The target is an SCP2 domain-containing protein from Actinomycetes.

Target sequence: MSYFADASEVYKYLGGVFRQANDTDGVGSTLRAADIVLRLDYSAPDSSITVVLKEPAIEVIEGDSELTPDVRMSMSADNGNKFWRGEYNVAVGLAKGQVKAKGPVSKILKLIPAAKPVFPIYRDLVSAKDSENA

Starting minibinder sequence: MSEEEAEKLIYKLMREGVKVFKKIKKKDSEELEKEFERLFEKILDLLLKYIKDEKKINKMLSDFIEAVQAQ

Predicted complex (target, then binder):
């Protein structure tokens, strides 16, 4: 059973986490310092998010985008949910072919530690949804 | 550590990673997945710190991922 009902829910939570992180002291600045246009292609449900991790503010573009990404990653939306909860082993996911990444390795590898401070923000964001499904 | 010495260590860790991934495919466990993650992170740290040519870093990582996926 998919965690997200449709692309609209993917955008609300998997996109919304970046908007919330941008407004969180210390977390937003670390993400913007990455200086990366990140394209995230999710499946089940099919959805795409482009995140501009740059100063002065993080931009989140829902759906297809004409921006050329520095880094492009793809995975199921369910695995995206697990990742932002801090419950997903990306190294194993890459090895199993569950996650695909394209772009300079140095940029890809800097994103993972930058994401860790976002995990509690995401858990709070989805807590209301989890309560409704209980 | 020289780049040459680092490269030898990286390949050794990559071989260890392939062995751990074989065990994961046979009977997965949280312990094995954490060990694979530890090896993967160490490999990446050494690559970024000691291997100067980014194209070489990309090729070494691509080769490693192909090797584990071939298991």
């Amino acid at each position: 059973m998919s965690y997200f009902a449709d692309a609209s829910e993917v955008y609300k939570y998997l996109g919304g986490v970046f908007r919330q992180a941008n407004d969180t002291d210390g977390v937003g600045s670390t993400l913007r310092a990455a200086d990366i246009v990140l394209r995230l292609d999710y499946s089940a449900p099919d959805s795409s998010i482009t995140v501009v991790l740059k100063e002065p503010a993080i931009e989140v573009i829902e759906g297809d985008s004409e921006l050329t990404p520095d880094v492009r990653m793809s995975m199921s939306a369910d695995n995206g949910n697990k990742f932002w909860r801090g419950e997903y082993n990306v190294a194993v996911g890459l090895a199993k072919g569950q996650v695909k990444a394209k772009g300079p390795v140095s940029k890809i590898l800097k994103l993972i530690p930058a994401a860790k401070p976002v995990f509690p923000i995401y858990r709070d964001l989805v807590s209301a949804k989890d309560s409704e499904n209980a | 550590m020289s780049e040459e010495e680092a490269e030898k260590l990286i390949y050794k860790l990559m071989r260890e990673g392939v062995k751990v991934f074989k065990k994961i495919k046979k009977k997965d466990s949280e312990e094995l997945e954490k060990e694979f993650e530890r090896l993967f992170e160490k490999i990446l740290d050494l690559l970024l710190k000691y291997i100067k040519d980014e194209k070489k870093i990309n090729k070494m990582l691509s080769d490693f991922i192909e090797a584990v996926q071939a298991q």

Every structure and effect described here is a computer prediction, and no binding was measured.

## Mutant 1: L48K and E54D

Is the L48K/E54D mutant predicted to bind the target more tightly than the starting design does?

Result: No, less tightly. Originally, L48 in binder helix 2 rests against target L109, and E54 in helix 3 hydrogen-bonds to target S106. The mutant cannot be placed reliably on the target, so its contacts are unknown, and either change could be responsible. The starting sequence remains the working design.

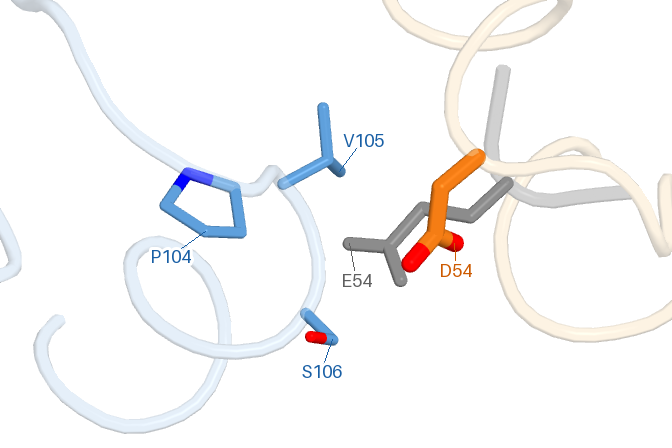
E54D near target P104, V105 and S106, with the old side chain in gray, the new one in orange and target residues in blue. Each close-up shows one of several predicted models, with close polar atoms joined by dashes; only those that persist from model to model count as bonds in the text.

## Mutant 2: F36Y

Does F36Y strengthen or weaken the modelled complex?

Result: It strengthens it greatly, and F36Y enters the working design. In binder helix 2, tyrosine covers target A91, V92 and A95 just as phenylalanine does, while binder N58 loses its packing against target V105. The added hydroxyl may suit a partly exposed site, but the contacts do not explain so large a gain.

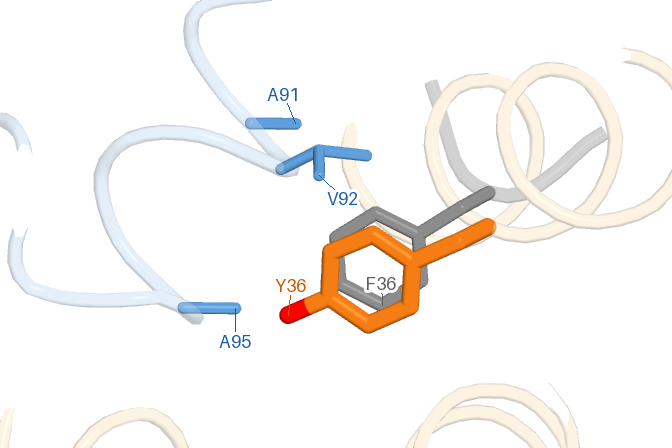
F36Y beside target A91, V92 and A95.

## Mutant 3: E54Y and Q69W

Is any binding benefit expected from E54Y with Q69W?

Result: None. The pair is a severe predicted liability and is dropped. Both positions lie in binder helix 3, where E54 hydrogen-bonds to target S106 and Q69 to the backbone of target L94. Bulky rings may be unable to reproduce those bonds, though the mutant's placement is too uncertain to tell.

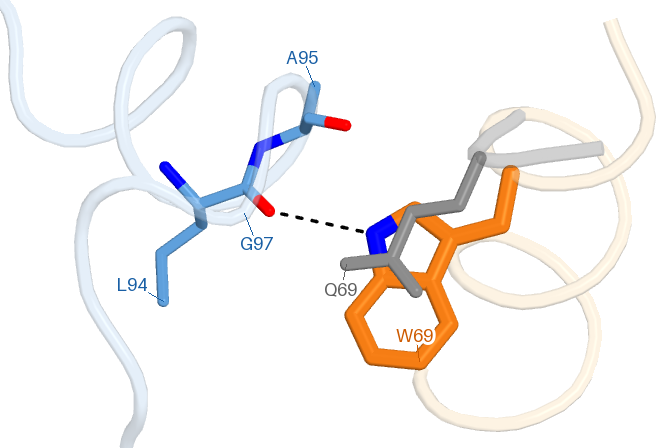
Q69W beside target L94, A95 and G97.

## Mutant 4: S29T and L48E

Is the S29T/L48E mutant predicted to be worse at binding than the working design?

Result: No, it is better, and both changes are kept. Binder loop position 29 makes no lasting target contact with either side chain. In helix 2, E48 retains the contact with target L109 and also reaches S106. Binder L44 picks up target V105, while binder E54 loses its hydrogen bond to target S106. Glutamate plausibly suits a target helix bearing K107 and K110, but neither change is tested alone.

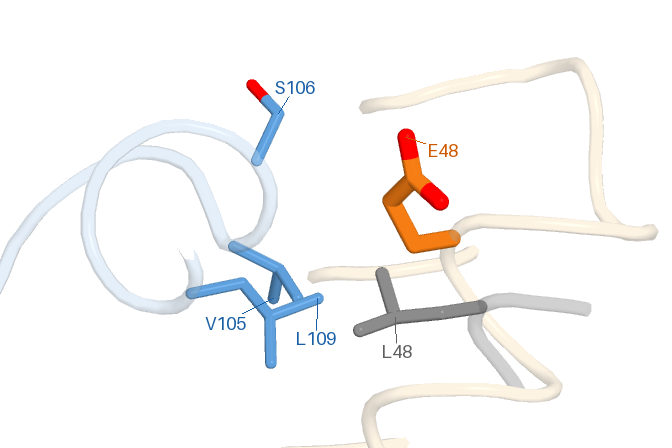
L48E beside target V105, S106 and L109.

## Mutant 5: E33M and F40L

Is the E33M/F40L mutant expected to hold the target more tightly than the working design does?

Result: No, far less tightly, so neither change stays. In binder helix 2, E33 makes a backbone hydrogen bond to target N89, touches V92 and forms a salt bridge with K96. Binder F40 lies against target A91 and L94. The mutant has no dependable bound arrangement, and the loss of the charge, the ring or both may be the cause.

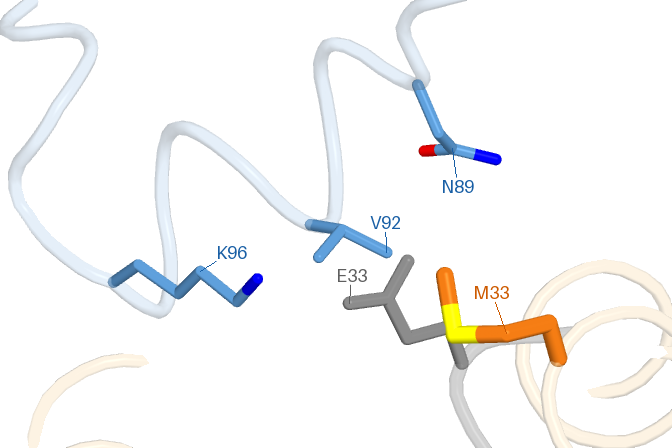
E33M beside target N89, V92 and K96.

## Mutant 6: D28M and V68S

Do D28M and V68S together strengthen or weaken the predicted complex?

Result: They weaken it sharply and are discarded. Binder loop residue D28 forms a salt bridge with target K96, and V68 in helix 3 sits against target A95. Methionine has no charge to offer, and serine brings less nonpolar surface than valine. Either could matter, and how this mutant would dock is unresolved.

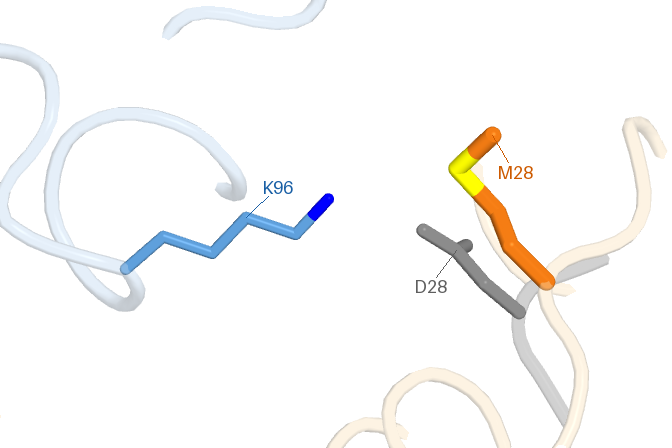
D28M beside target K96.

## Mutant 7: E33K

Does E33K bring any predicted binding benefit?

Result: None. It is a liability, and the working design keeps E33. Lysine preserves the backbone hydrogen bond to target N89 and the packing against V92, but the salt bridge with target K96 disappears. Because the other contacts survive, the negative charge appears to be what makes glutamate preferable here.

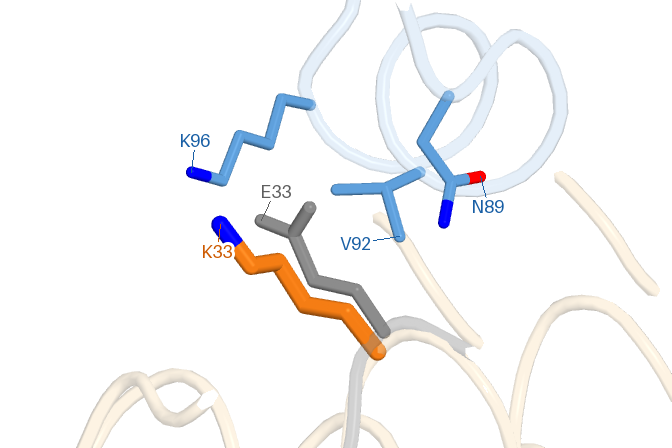
E33K beside target N89, V92 and K96.

## Mutant 8: Q69V

Is the Q69V mutant computed to bind worse than the working design?

Result: Yes, far worse, so Q69 stays. Valine still touches target A95, but its side chain cannot hydrogen-bond to the backbone of target L94. Farther away, binder L44 loses contact with target V105, and binder E48 with target S106. This suggests that the glutamine's bond helps seat the whole binder.

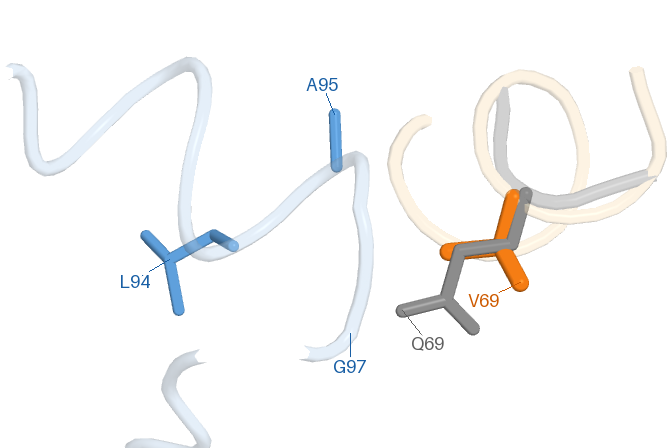
Q69V beside target L94, A95 and G97.

## Mutant 9: Q69L

Does the Q69L mutant bind more tightly than the working design in the prediction?

Result: No, much less tightly, and it is set aside. Leucine is close to glutamine in size but lacks the amide that bonds to the backbone of target L94. No trustworthy placement emerges, yet the outcome agrees with Q69V: nonpolar bulk seems a poor substitute for that bond.

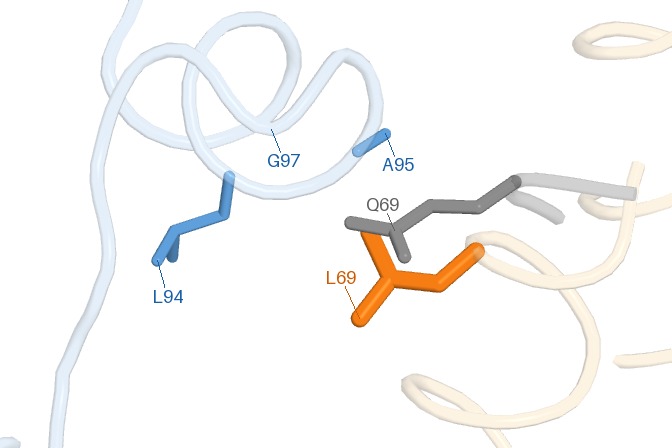
Q69L beside target L94, A95 and G97.

## Mutant 10: F40V and I57F

Does combining F40V with I57F strengthen or weaken the computed complex?

Result: It weakens it greatly, and the working design is unchanged. F40V shrinks the binder side chain covering target A91 and L94, while I57F enlarges the one in helix 3 that meets target V105. A gap at one site or crowding at the other is plausible, but the mutant's position on the target is unclear.

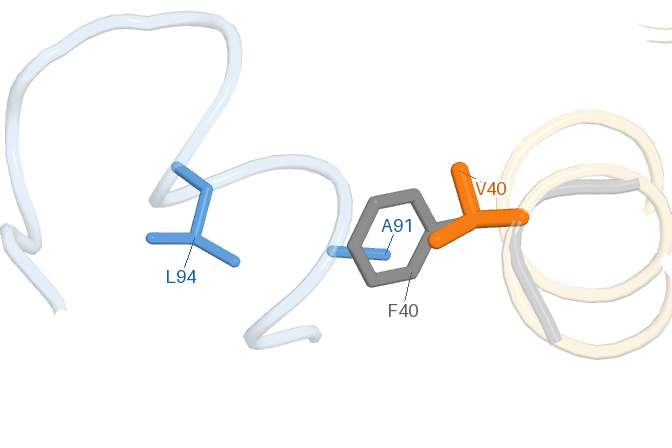
F40V near target A91 and L94, with the mutant laid onto the earlier design's pose.

## Mutant 11: E41F

Is there any modelled binding benefit from E41F?

Result: Yes, a predicted benefit, and E41F joins the working design. In binder helix 2, glutamate only grazes target I112, whereas phenylalanine packs against it. Binder F40 gains target L109, and binder L44 trades target V105 for S106 and K110. Binder E37 and E48 lose their packing against target A91 and L109, respectively. The ring probably helps by extending the cover over nonpolar target surface.

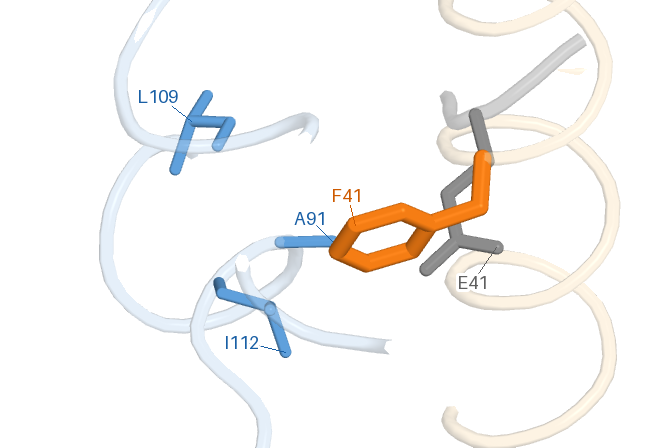
E41F beside target A91, L109 and I112.

## Mutant 12: F21V and Y36N

Is the F21V/Y36N mutant expected to be a worse binder than the working design?

Result: Yes, far worse, and both changes are rejected. In binder helix 1, V21 keeps target A95 but no longer reaches K96. Binder N36 keeps target V92 but gives up A91 and A95. A new contact between binder L61 and target V105 does not make up the difference. Removing both rings likely leaves this target patch poorly covered, though each change's share is unknown.

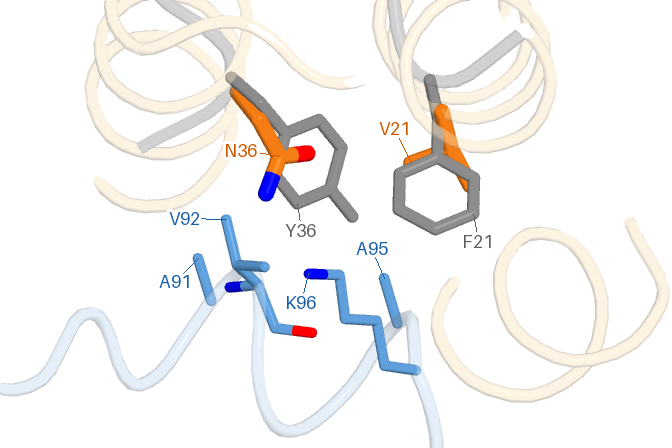
Y36N and F21V beside target A91, V92, A95 and K96.

## Mutant 13: Y36W

Is the Y36W mutant predicted to grip the target more tightly than the working design does?

Result: No, less tightly, so Y36 remains. Tryptophan still covers target A91, V92 and A95 and adds a hydrogen bond to the backbone of A91, a residue that binder E37 now touches too. However, binder Q69 loses its packing against target A95, and binder L44 against target K110. The larger ring may shift the binder enough to outweigh the extra bond.

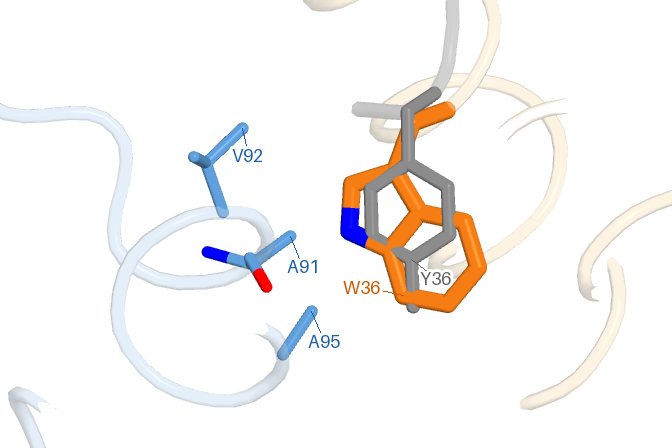
Y36W beside target A91, V92 and A95.

## Mutant 14: E33M and Q69W

Do E33M and Q69W strengthen or weaken the modelled complex?

Result: They weaken it severely and are not adopted. The binder loses both the charge that pairs with target K96 and the amide that bonds to target L94, and no reliable docking is found. The separate effects are not resolved, but the outcome fits the earlier single changes at these positions.

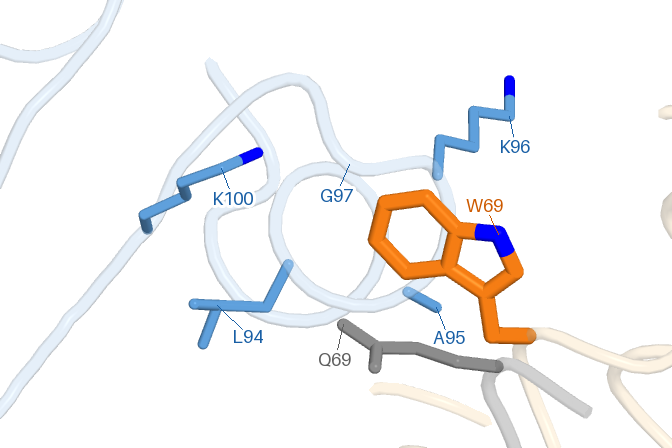
Q69W beside target L94, A95, K96, G97 and K100.

## Mutant 15: F21M

Is any binding benefit predicted for F21M?

Result: No benefit and no real harm, so the working design keeps F21. Methionine maintains the contact with target A95 while losing the one with K96. A sizeable nonpolar side chain appears sufficient at this binder position, even without a ring.

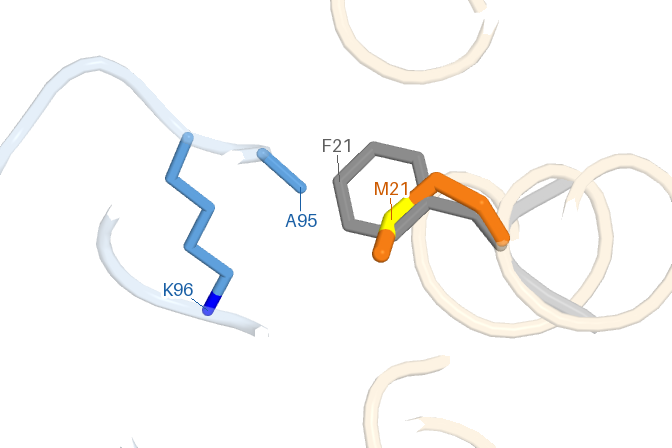
F21M beside target A95 and K96.

## Mutant 16: D28E

Is the D28E mutant worse in predicted binding than the working design?

Result: No, they are comparable, and D28 is retained. The longer acid still forms the salt bridge with target K96, although binder F21 stops touching that lysine. The binder loop seems able to accommodate either length.

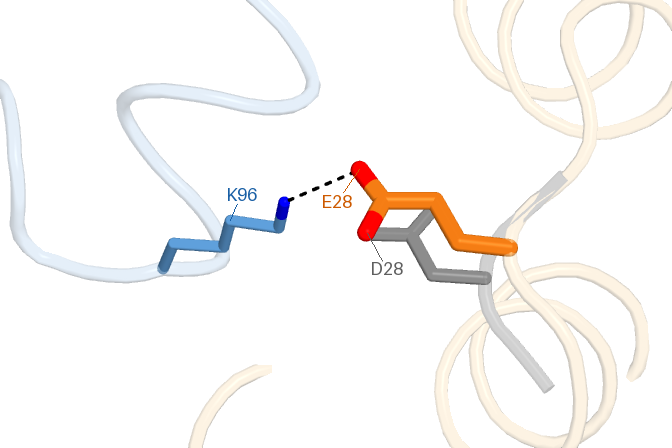
D28E beside target K96.

## Mutant 17: K34H

Is the K34H mutant expected to bind more tightly than the working design?

Result: No, about as tightly, and K34 stays. Lysine and histidine at this position in binder helix 2 both merely brush target N89, which probably explains why the swap matters so little.

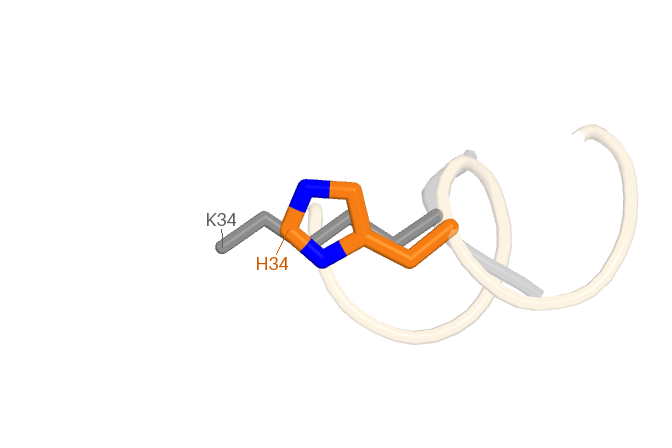
K34H, with no target residue close enough to be drawn.

## What the predictions favor

The best design overall is mutant 11, which carries S29T, F36Y, E41F and L48E. Its modelled interface is confident, and it is predicted to bind far better than the starting design.

Final sequence: MSEEEAEKLIYKLMREGVKVFKKIKKKDTEELEKEYERLFFKILDLLEKYIKDEKKINKMLSDFIEAVQAQ

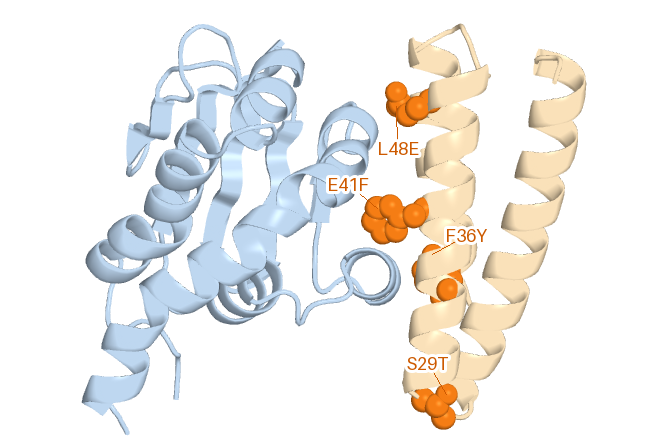
The whole final complex, with the target in pale blue, the binder in pale orange and side chains that differ from the start as orange spheres.

The predictions favor broad nonpolar cover over target A91, V92, L94 and A95. Tyrosine does best among the residues tried at binder position 36, and position 21 accepts phenylalanine or methionine. Binder F40, I65 and V68 complete this cover, although none is tested alone. Phenylalanine at binder position 41 extends the packing to target I112, while binder F40 and L44 meet target L109.

Around this patch, the predictions favor specific polar partners. Binder position 69 prefers glutamine, which bonds to the backbone of target L94. Target K96 pairs with glutamate at binder position 33 and with either acid at 28. In the final model, binder E48 hydrogen-bonds to target S106 and forms a salt bridge with K110, and binder E54 pairs with target K107.

The clearest binder changes to avoid are a nonpolar residue at 69, a positive charge at 33 and an oversized ring at 36. Shrinking the rings at 36 or 40 also looks unfavorable, though that evidence comes only from paired changes.